Scientist: The target is bacterial large ribosomal subunit protein bL21: MYAVLVTGGKQYRVAQGEKLRIEKLEVEVGSEIKFDNILLLGDSDGIKIGDALSGAAVTATVLSQGRADKVRIIKFRRRKHHMKRQGHRQYYTEIEITGIAGGSK

The starting antibody Fv, numbered sequentially along each chain, is: VH: QVQLVQSGAEVKKPGSSVKVSCKASGGTDTGGARSWVRQAPGQGLEYLGWINPNANREKYNEKFKGRVTITADKSTSTAYMELSSLRSEDTAVYYCARDPMVTINGESPEYWGQGTMVTVSS VL: DVVMTQSPLSLPVTLGQPASISCRSSQSLVLFDGFQLFYWFQQRPGQSPRRLIYKASELDSGVPDRFSGSGSGTDFTLKISRVEAEDVGVYYCMQSLDGLRTFGQGTKLEIK

Predicted complex (target, then binder):
């Protein structure tokens, strides 16, 4: 079974036990998070969307808070005029999916 | 409303072990993370460690690493703290607490057990 | 190890007057965007501890608004705008860097 959840304005396809980095959240390491914004549930029998998602949720445990490496922009003209943009670093929250629940058959 | 109920007081001899239980019930989310804190008579709070039973992940205060084991049984919504090689300095009230669950709308309240007195005397 | 140091350790206060408790961390507790891994707890006489404040300044559910938290980085303050009889107890700061939690020594608040 998998789900597509929305957090931080981004969509993530997730499965039980999966570890992933998501848009940073203000949570301490070891916290449990419940994601209620679920776009779909899928398994070998098909996909559930809309009203079939009643009560759907994904739970996850926070594994770490971290910072991604810099994103390098390789556009010759923009590089000449936008030096401050070169040092931007992105924070992330690393989670482990601990449960996918909800949806009716 | 979540409630945390701890096991009863214990009297132990030095060198033995103690295992304190903490059962969660009530409310819609009884299986959250568990923290363990102790307080010696007349002293401040001292953090032991925590377990998140859903991920089966734990962390311990370095002072207690090697003597403390924190476990959980999800089927009974019960967490356990075991402290081995007991000394008189381990005489304290031992508390469990449930960490809040984080949702889109904020955090649920943190809940605490009633405390368990463990007395270590020769 | 992150060391949390409270001041004062004993705080007698007149009923209805303000109170202020300081806590200093040996390391910065700021992560990103001003997110601070800093907390205040209250323990009333004979009771279990209770979280008052998380993220340095956010009141926990059911905590009266006469309590407030402030500070940044390494220096934090808990304030009570008007002390009431029910505020008697011991107050602890706590940090949670990397999920490794430690308390301060506590500040005993009493009505004089």
């Amino acid at each position: 079974m998998y789900a597509v959840l929305v957090t931080g304005g981004k969509q993530y396809r997730v499965a039980q036990g999966e570890k992933l980095r998501i848009e940073k959240l203000e949570v301490e390491v070891g916290s449990e998070i419940k994601f209620d914004n679920i776009l779909l549930l899928g398994d070998s029998d098909g996909i559930k969307i809309g009203d079939a998602l009643s009560g759907a949720a994904v739970t996850a445990t926070v594994l770490s808070q971290g910072r991604a490496d810099k994103v390098r922009i390789i556009k010759f003209r923009r590089r000449k005029h936008h030096m401050k943009r070169q040092g931007h670093r992105q924070y992330y929250t690393e989670i482990e999916i601990t449960g996918i629940a909800g949806g009716s058959k | 409303q979540v409630q945390l109920v701890q096991s009863g007081a214990e009297v132990k001899k030095p060198g033995s072990s103690v295992k304190v239980s903490c059962k969660a019930s009530g409310g819609t989310d009884t299986g959250g993370a568990r923290s363990w804190v102790r307080q010696a008579p007349g002293q401040g709070l001292e953090y032991l460690g925590w377990i998140n039973p859903n991920a089966n992940r734990e962390k311990y205060n370095e002072k207690f690493k090697g003597r403390v084991t924190i476990t959980a049984d999800k089927s009974t919504s019960t967490a356990y703290m075991e402290l081995s090689s007991l000394r008189s300095e381990d005489t304290a009230v031992y508390y469990c607490a449930r960490d809040p669950m984080v949702t889109i709308n904020g955090e649920s309240p943190e809940y605490w057990g009633q405390g368990t007195m463990v007395t270590v005397s020769s | 190890d992150v060391v949390m140091t409270q001041s004062p350790l004993s705080l007698p206060v007149t009923l209805g007057q303000p109170a202020s408790i300081s806590c200093r961390s040996s390391q910065s507790l700021v992560l990103f965007d001003g997110f601070q891994l800093f907390y205040w707890f209250q323990q009333r006489p004979g009771q279990s501890p209770r979280r008052l404040i998380y993220k340095a300044s956010e009141l926990d559910s059911g905590v009266p608004d006469r309590f407030s938290g402030s500070g940044s980085g390494t220096d934090f303050t808990l304030k009570i705008s008007r002390v009431e009889a029910e505020d008697v107890g011991v107050y602890y700061c706590m940090q949670s860097l990397d999920g490794l939690r430690t308390f301060g020594q506590g500040t005993k608040l009493e009505i004089k």

Colleague: All structures and binding changes here are computational predictions, not experimental observations.

Scientist: What does VH R57Q, in CDR-H2, do?

Colleague: It is predicted to be harmless but no better, so the baseline stays. Arginine forms a salt bridge with target E96 and rests against L63, but sits near the target's positive K19. Glutamine drops both charge interactions, keeps the L63 contact and hydrogen-bonds to that residue's backbone. The gains and losses may cancel.

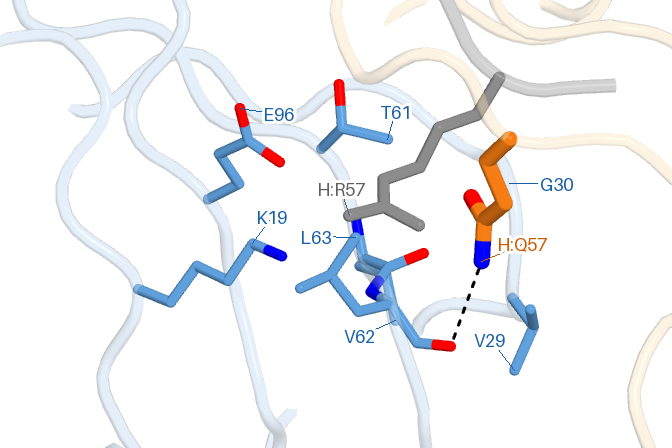
VH R57Q, with the old side chain gray, the new one orange and target residues, including K19, L63 and E96, blue. Here and below, any dashes link polar atoms that lie close in one sampled model; the text follows the consensus of the predictions, so the two can differ.

Scientist: And VL F35L, in CDR-L1?

Colleague: That variant is a far poorer predicted binder. Phenylalanine lies against target E26 and V27, and its broad ring may cover this loop better than leucine can. The variant cannot be placed reliably on the target, so its contacts are unknown.

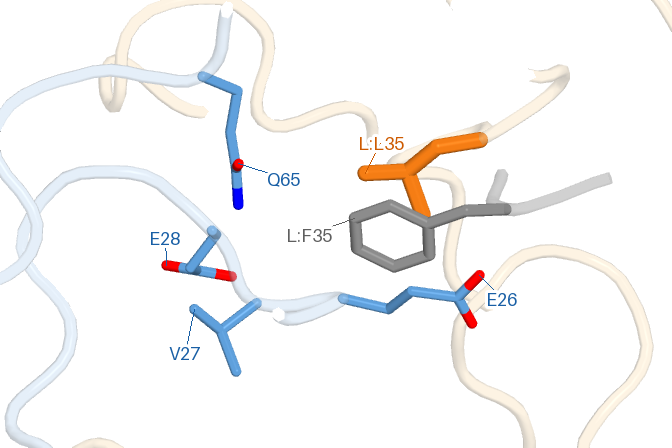
VL F35L with target E26, V27, E28 and Q65.

Scientist: How does VH P100L, in CDR-H3, fare?

Colleague: It is predicted to boost binding and becomes the baseline. Proline only grazes target E32, whereas leucine nestles against target E28 and G30 and makes a backbone-to-backbone hydrogen bond with E32. Leucine has the backbone NH that proline lacks, which may help it pair with this strand. Target E32 also gains a backbone hydrogen bond from VH A33 and a salt bridge with VH R98, although VH M101 loses its packing.

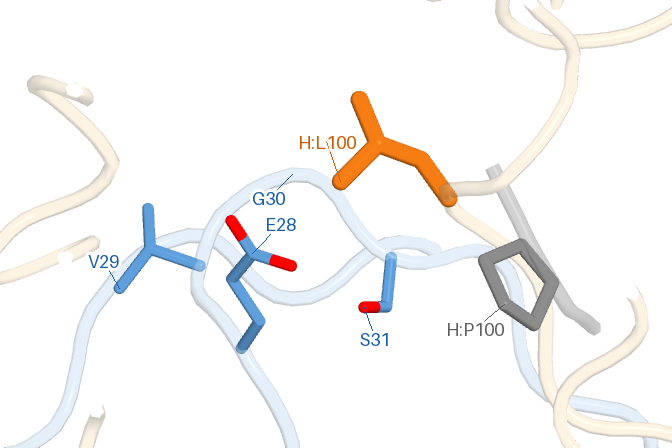
VH P100L with target E28 through S31, the old binder overlaid on the new pose.

Scientist: What about VH R57V on that baseline?

Colleague: It outperforms in silico and is carried forward with VH P100L. Valine gives up the salt bridge to target E96, avoids the like charge of K19, and only brushes T61 and L63. Meanwhile, VH W50 gains contact with target V29, and VH V102 with target I33. Glutamine also removes the charge, without benefit on the earlier baseline, so valine's compactness may be what lets the interface settle.

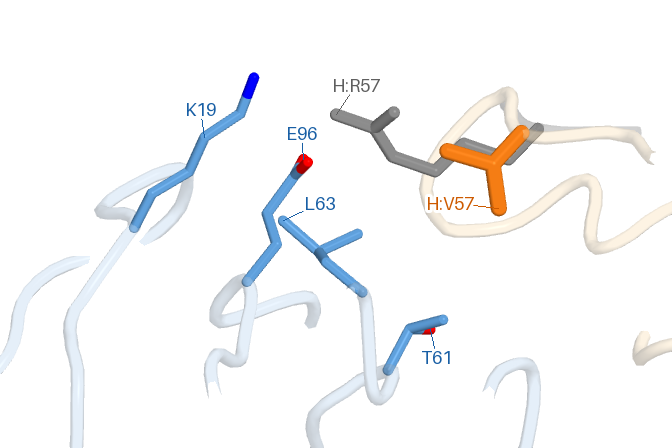
VH R57V with target K19, T61, L63 and E96.

Scientist: What happens with VL G34D, in CDR-L1?

Colleague: Predicted binding is essentially unchanged, and the baseline keeps glycine. Neither residue has a lasting contact with the target, which probably explains why the added charge matters little.

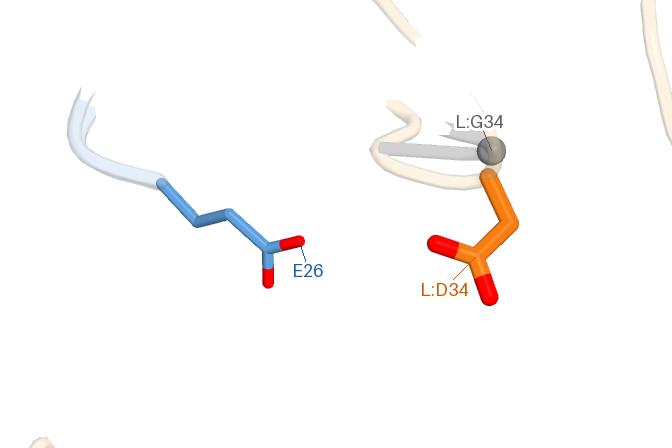
VL G34D with target E26.

Scientist: And VH N52S, in CDR-H2?

Colleague: It is predicted to diminish binding. Asparagine hydrogen-bonds to target T61 and the G30 backbone while lying against E32 and T61. Serine bonds to target E32 and T61 but loses the packing and the backbone bond, perhaps because it is too short. The links from VH A33 and VH R98 to target E32 also disappear.

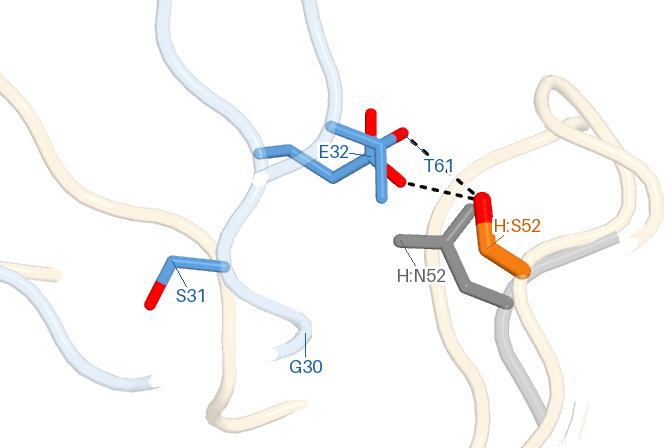
VH N52S with target G30, S31, E32 and T61.

Scientist: What comes of VL L31T, in CDR-L1?

Colleague: It is predicted to be very damaging. Leucine leans on target Q65, and the shorter, more polar threonine may fail to replace that surface. No dependable bound structure emerges to check this against.

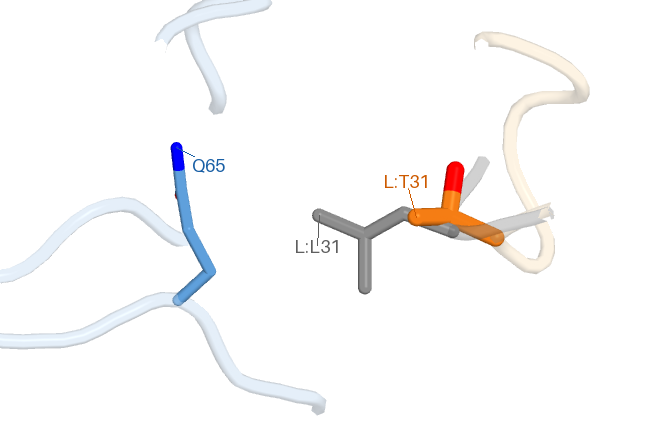
VL L31T with target Q65.

Scientist: How about VH A55N, in CDR-H2?

Colleague: The variant underperforms badly in silico. Alanine sits against target T61. Asparagine instead contacts target E96 and T98, hydrogen-bonding to E96, while VH A33 and VH R98 lose their hold on target E32. The larger side chain seems to make its new contacts at the expense of more useful ones.

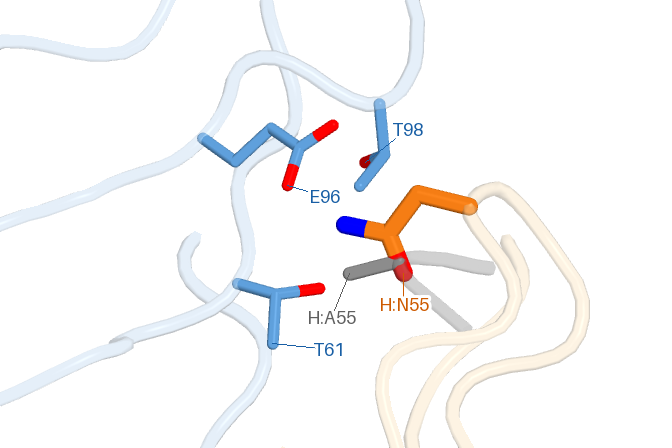
VH A55N with target T61, E96 and T98.

Scientist: What does VL S96Y do in CDR-L3?

Colleague: It is predicted to be severely harmful. Serine fits against target E28 and hydrogen-bonds to it. Tyrosine also has a hydroxyl but finds no stable contact, probably because its ring does not fit. The binder shifts, and although VH K59 picks up a salt bridge with target E28, packing on target V29 and T61 is lost.

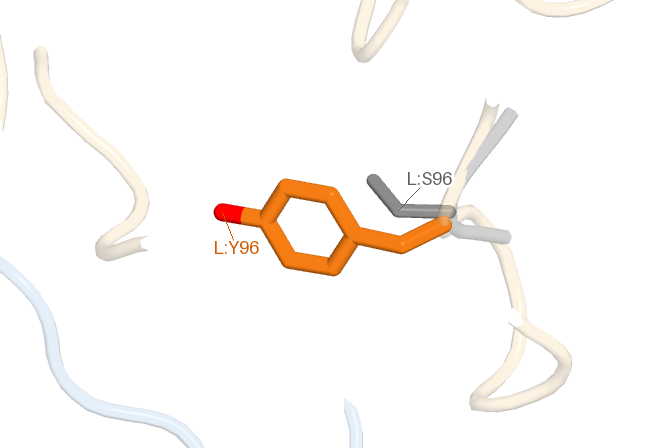
VL S96Y, with the old binder overlaid on the new pose and no target residue near enough to draw.

Scientist: And VH I104V, in CDR-H3?

Colleague: It is predicted to be tolerated, with no gain, so isoleucine stays. Both side chains rest against target K34 and D36, suggesting that isoleucine's extra carbon contributes little.

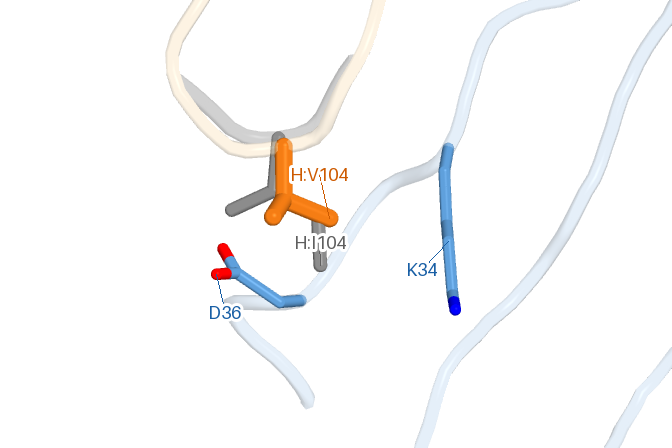
VH I104V with target K34 and D36.

Scientist: What about VH M101Y, in the same loop?

Colleague: That is a poorer predicted binder. Methionine only skims target E32, and tyrosine touches E28, S31 and E32 just as lightly. Hydrogen bonds rearrange elsewhere: VH N52 and VH N54 gain bonds to target E32, but VH A33 loses its own, and VH N52 loses its bond to target T61. The ring may disturb this network while adding little packing.

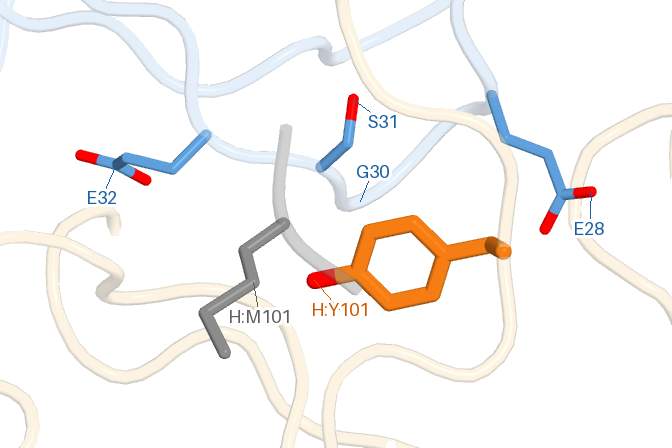
VH M101Y with target E28, G30, S31 and E32, the old binder overlaid on the new pose.

Scientist: How does VH L100Y compare with the baseline?

Colleague: It is predicted to diminish binding sharply. Leucine's packing on target E28 and G30 and its backbone bond with E32 give way to a glancing contact with E32. VH A33 and VH R98 also let go of that residue, and VH V102 leaves target I33. Tyrosine has a backbone NH too, so leucine's advantage probably depends on side-chain fit as well.

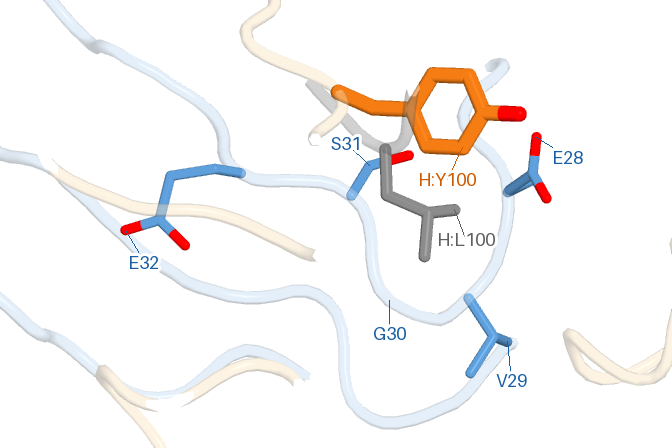
VH L100Y with target E28 through E32.

Scientist: And VH A55K, back in CDR-H2?

Colleague: It is a much poorer predicted binder. Alanine's contact with target T61 goes, and lysine finds no steady partner despite the acidic target E96 nearby. The binder moves, taking VH L100 off target E28 and G30, and VH I104 off target D36. As with asparagine, size may be the problem.

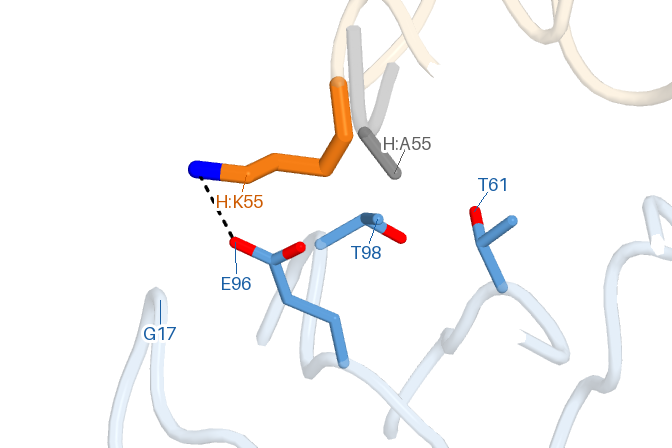
VH A55K with target G17, T61, E96 and T98.

Scientist: What is the outcome of VL S96E, in CDR-L3?

Colleague: It is predicted to be highly damaging. The variant has no trustworthy placement, so the reason is an inference: glutamate would replace serine's hydrogen bond to target E28 with a repelling charge. Taken with tyrosine, this suggests the position suits a small hydrogen-bond donor.

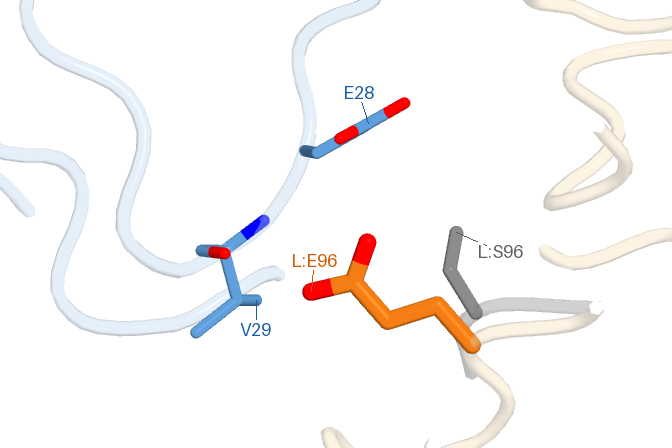
VL S96E with target E28 and V29.

Scientist: And VL D98R, also in CDR-L3?

Colleague: It underperforms by a wide margin in silico. Aspartate scarcely reaches target V29, and arginine holds no consistent contact. The binder repositions, gaining a salt bridge from VH K59 to target E28 but losing the packing of VH W50 on target V29 and VH N52 on target T61. The local contacts do not explain so large an effect.

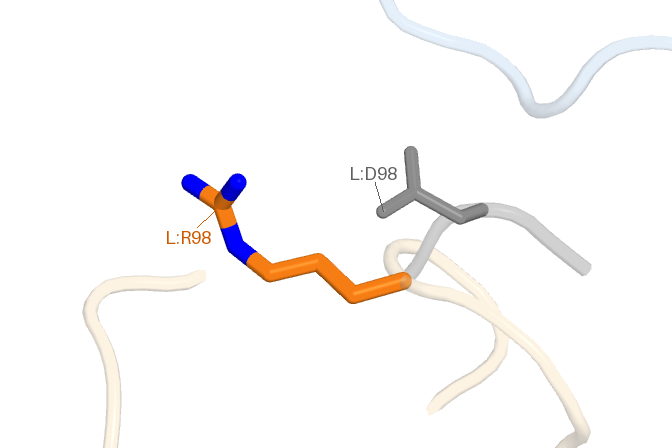
VL D98R, with the old binder overlaid on the new pose and no target residue within drawing range.

Scientist: What does VH A55R do?

Colleague: It is predicted to be very harmful. Arginine trades alanine's contact with target T61 for packing and a salt bridge with target E96, and VH A33 and VH R98 again lose target E32. Asparagine, lysine and arginine are all larger than alanine, so a close fit probably matters more here than a complementary charge.

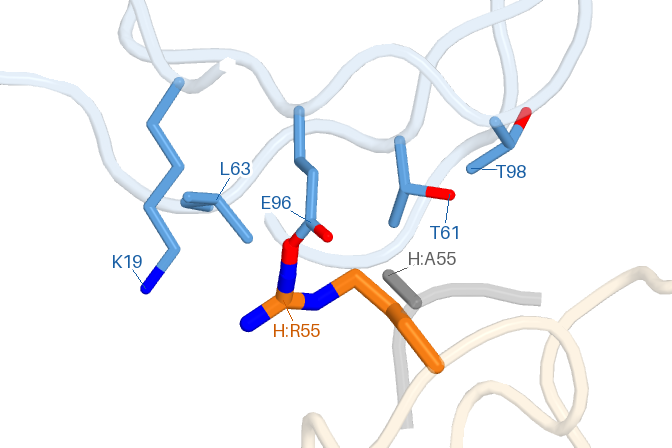
VH A55R with target K19, T61, L63, E96 and T98.

Scientist: Which design comes out best overall?

Colleague: The one carrying VH P100L and VH R57V. It is a far better predicted binder than the start, with moderate confidence in its modelled interface. Its sequence is: VH: QVQLVQSGAEVKKPGSSVKVSCKASGGTDTGGARSWVRQAPGQGLEYLGWINPNANVEKYNEKFKGRVTITADKSTSTAYMELSSLRSEDTAVYYCARDLMVTINGESPEYWGQGTMVTVSS VL: DVVMTQSPLSLPVTLGQPASISCRSSQSLVLFDGFQLFYWFQQRPGQSPRRLIYKASELDSGVPDRFSGSGSGTDFTLKISRVEAEDVGVYYCMQSLDGLRTFGQGTKLEIK

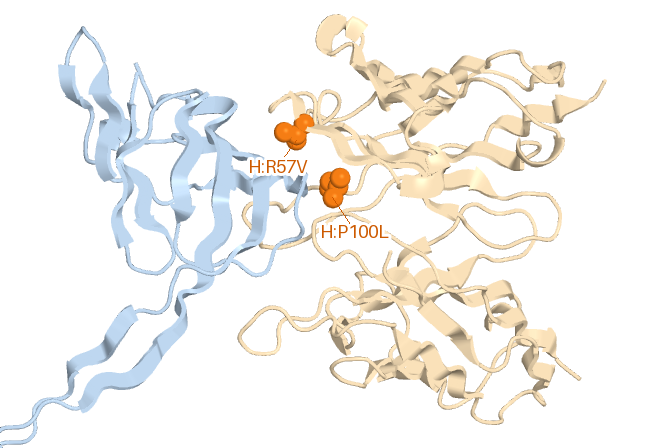
The whole final complex, with the target pale blue, the binder pale orange and the side chains from VH R57V and VH P100L as orange spheres.

Scientist: So what does this target want from a binder?

Colleague: The predictions favor backbone pairing with the target strand around E32, through VH L100 and VH V102, supported by VH A33 and the positive VH R98. Leucine suits VH position 100 better than proline or tyrosine. In CDR-H2, they favor asparagine at VH 52 to bridge target G30 and T61, a small alanine at VH 55, and a compact valine at VH 57. Either isoleucine or valine serves at VH 104.

Around the target's K24 to V29 loop and nearby Q65, the favored design uses hydrophobic VL L31, VL F32 and VL F35, along with VH W50. It pairs VL D33 with target K24 and VL K55 with target E26, and meets target E28 with the small donor VL S96 and the positive VL R101. Of these, only VL 31, 35 and 96 are probed by edits.

The predictions argue against shrinking VL L31, VL F35 or VH N52, enlarging VH A55 or VL S96, putting tyrosine at VH 101, or putting arginine at VL 98. They also disfavor new hydrogen bonds or salt bridges that come at the cost of the existing network around target E32.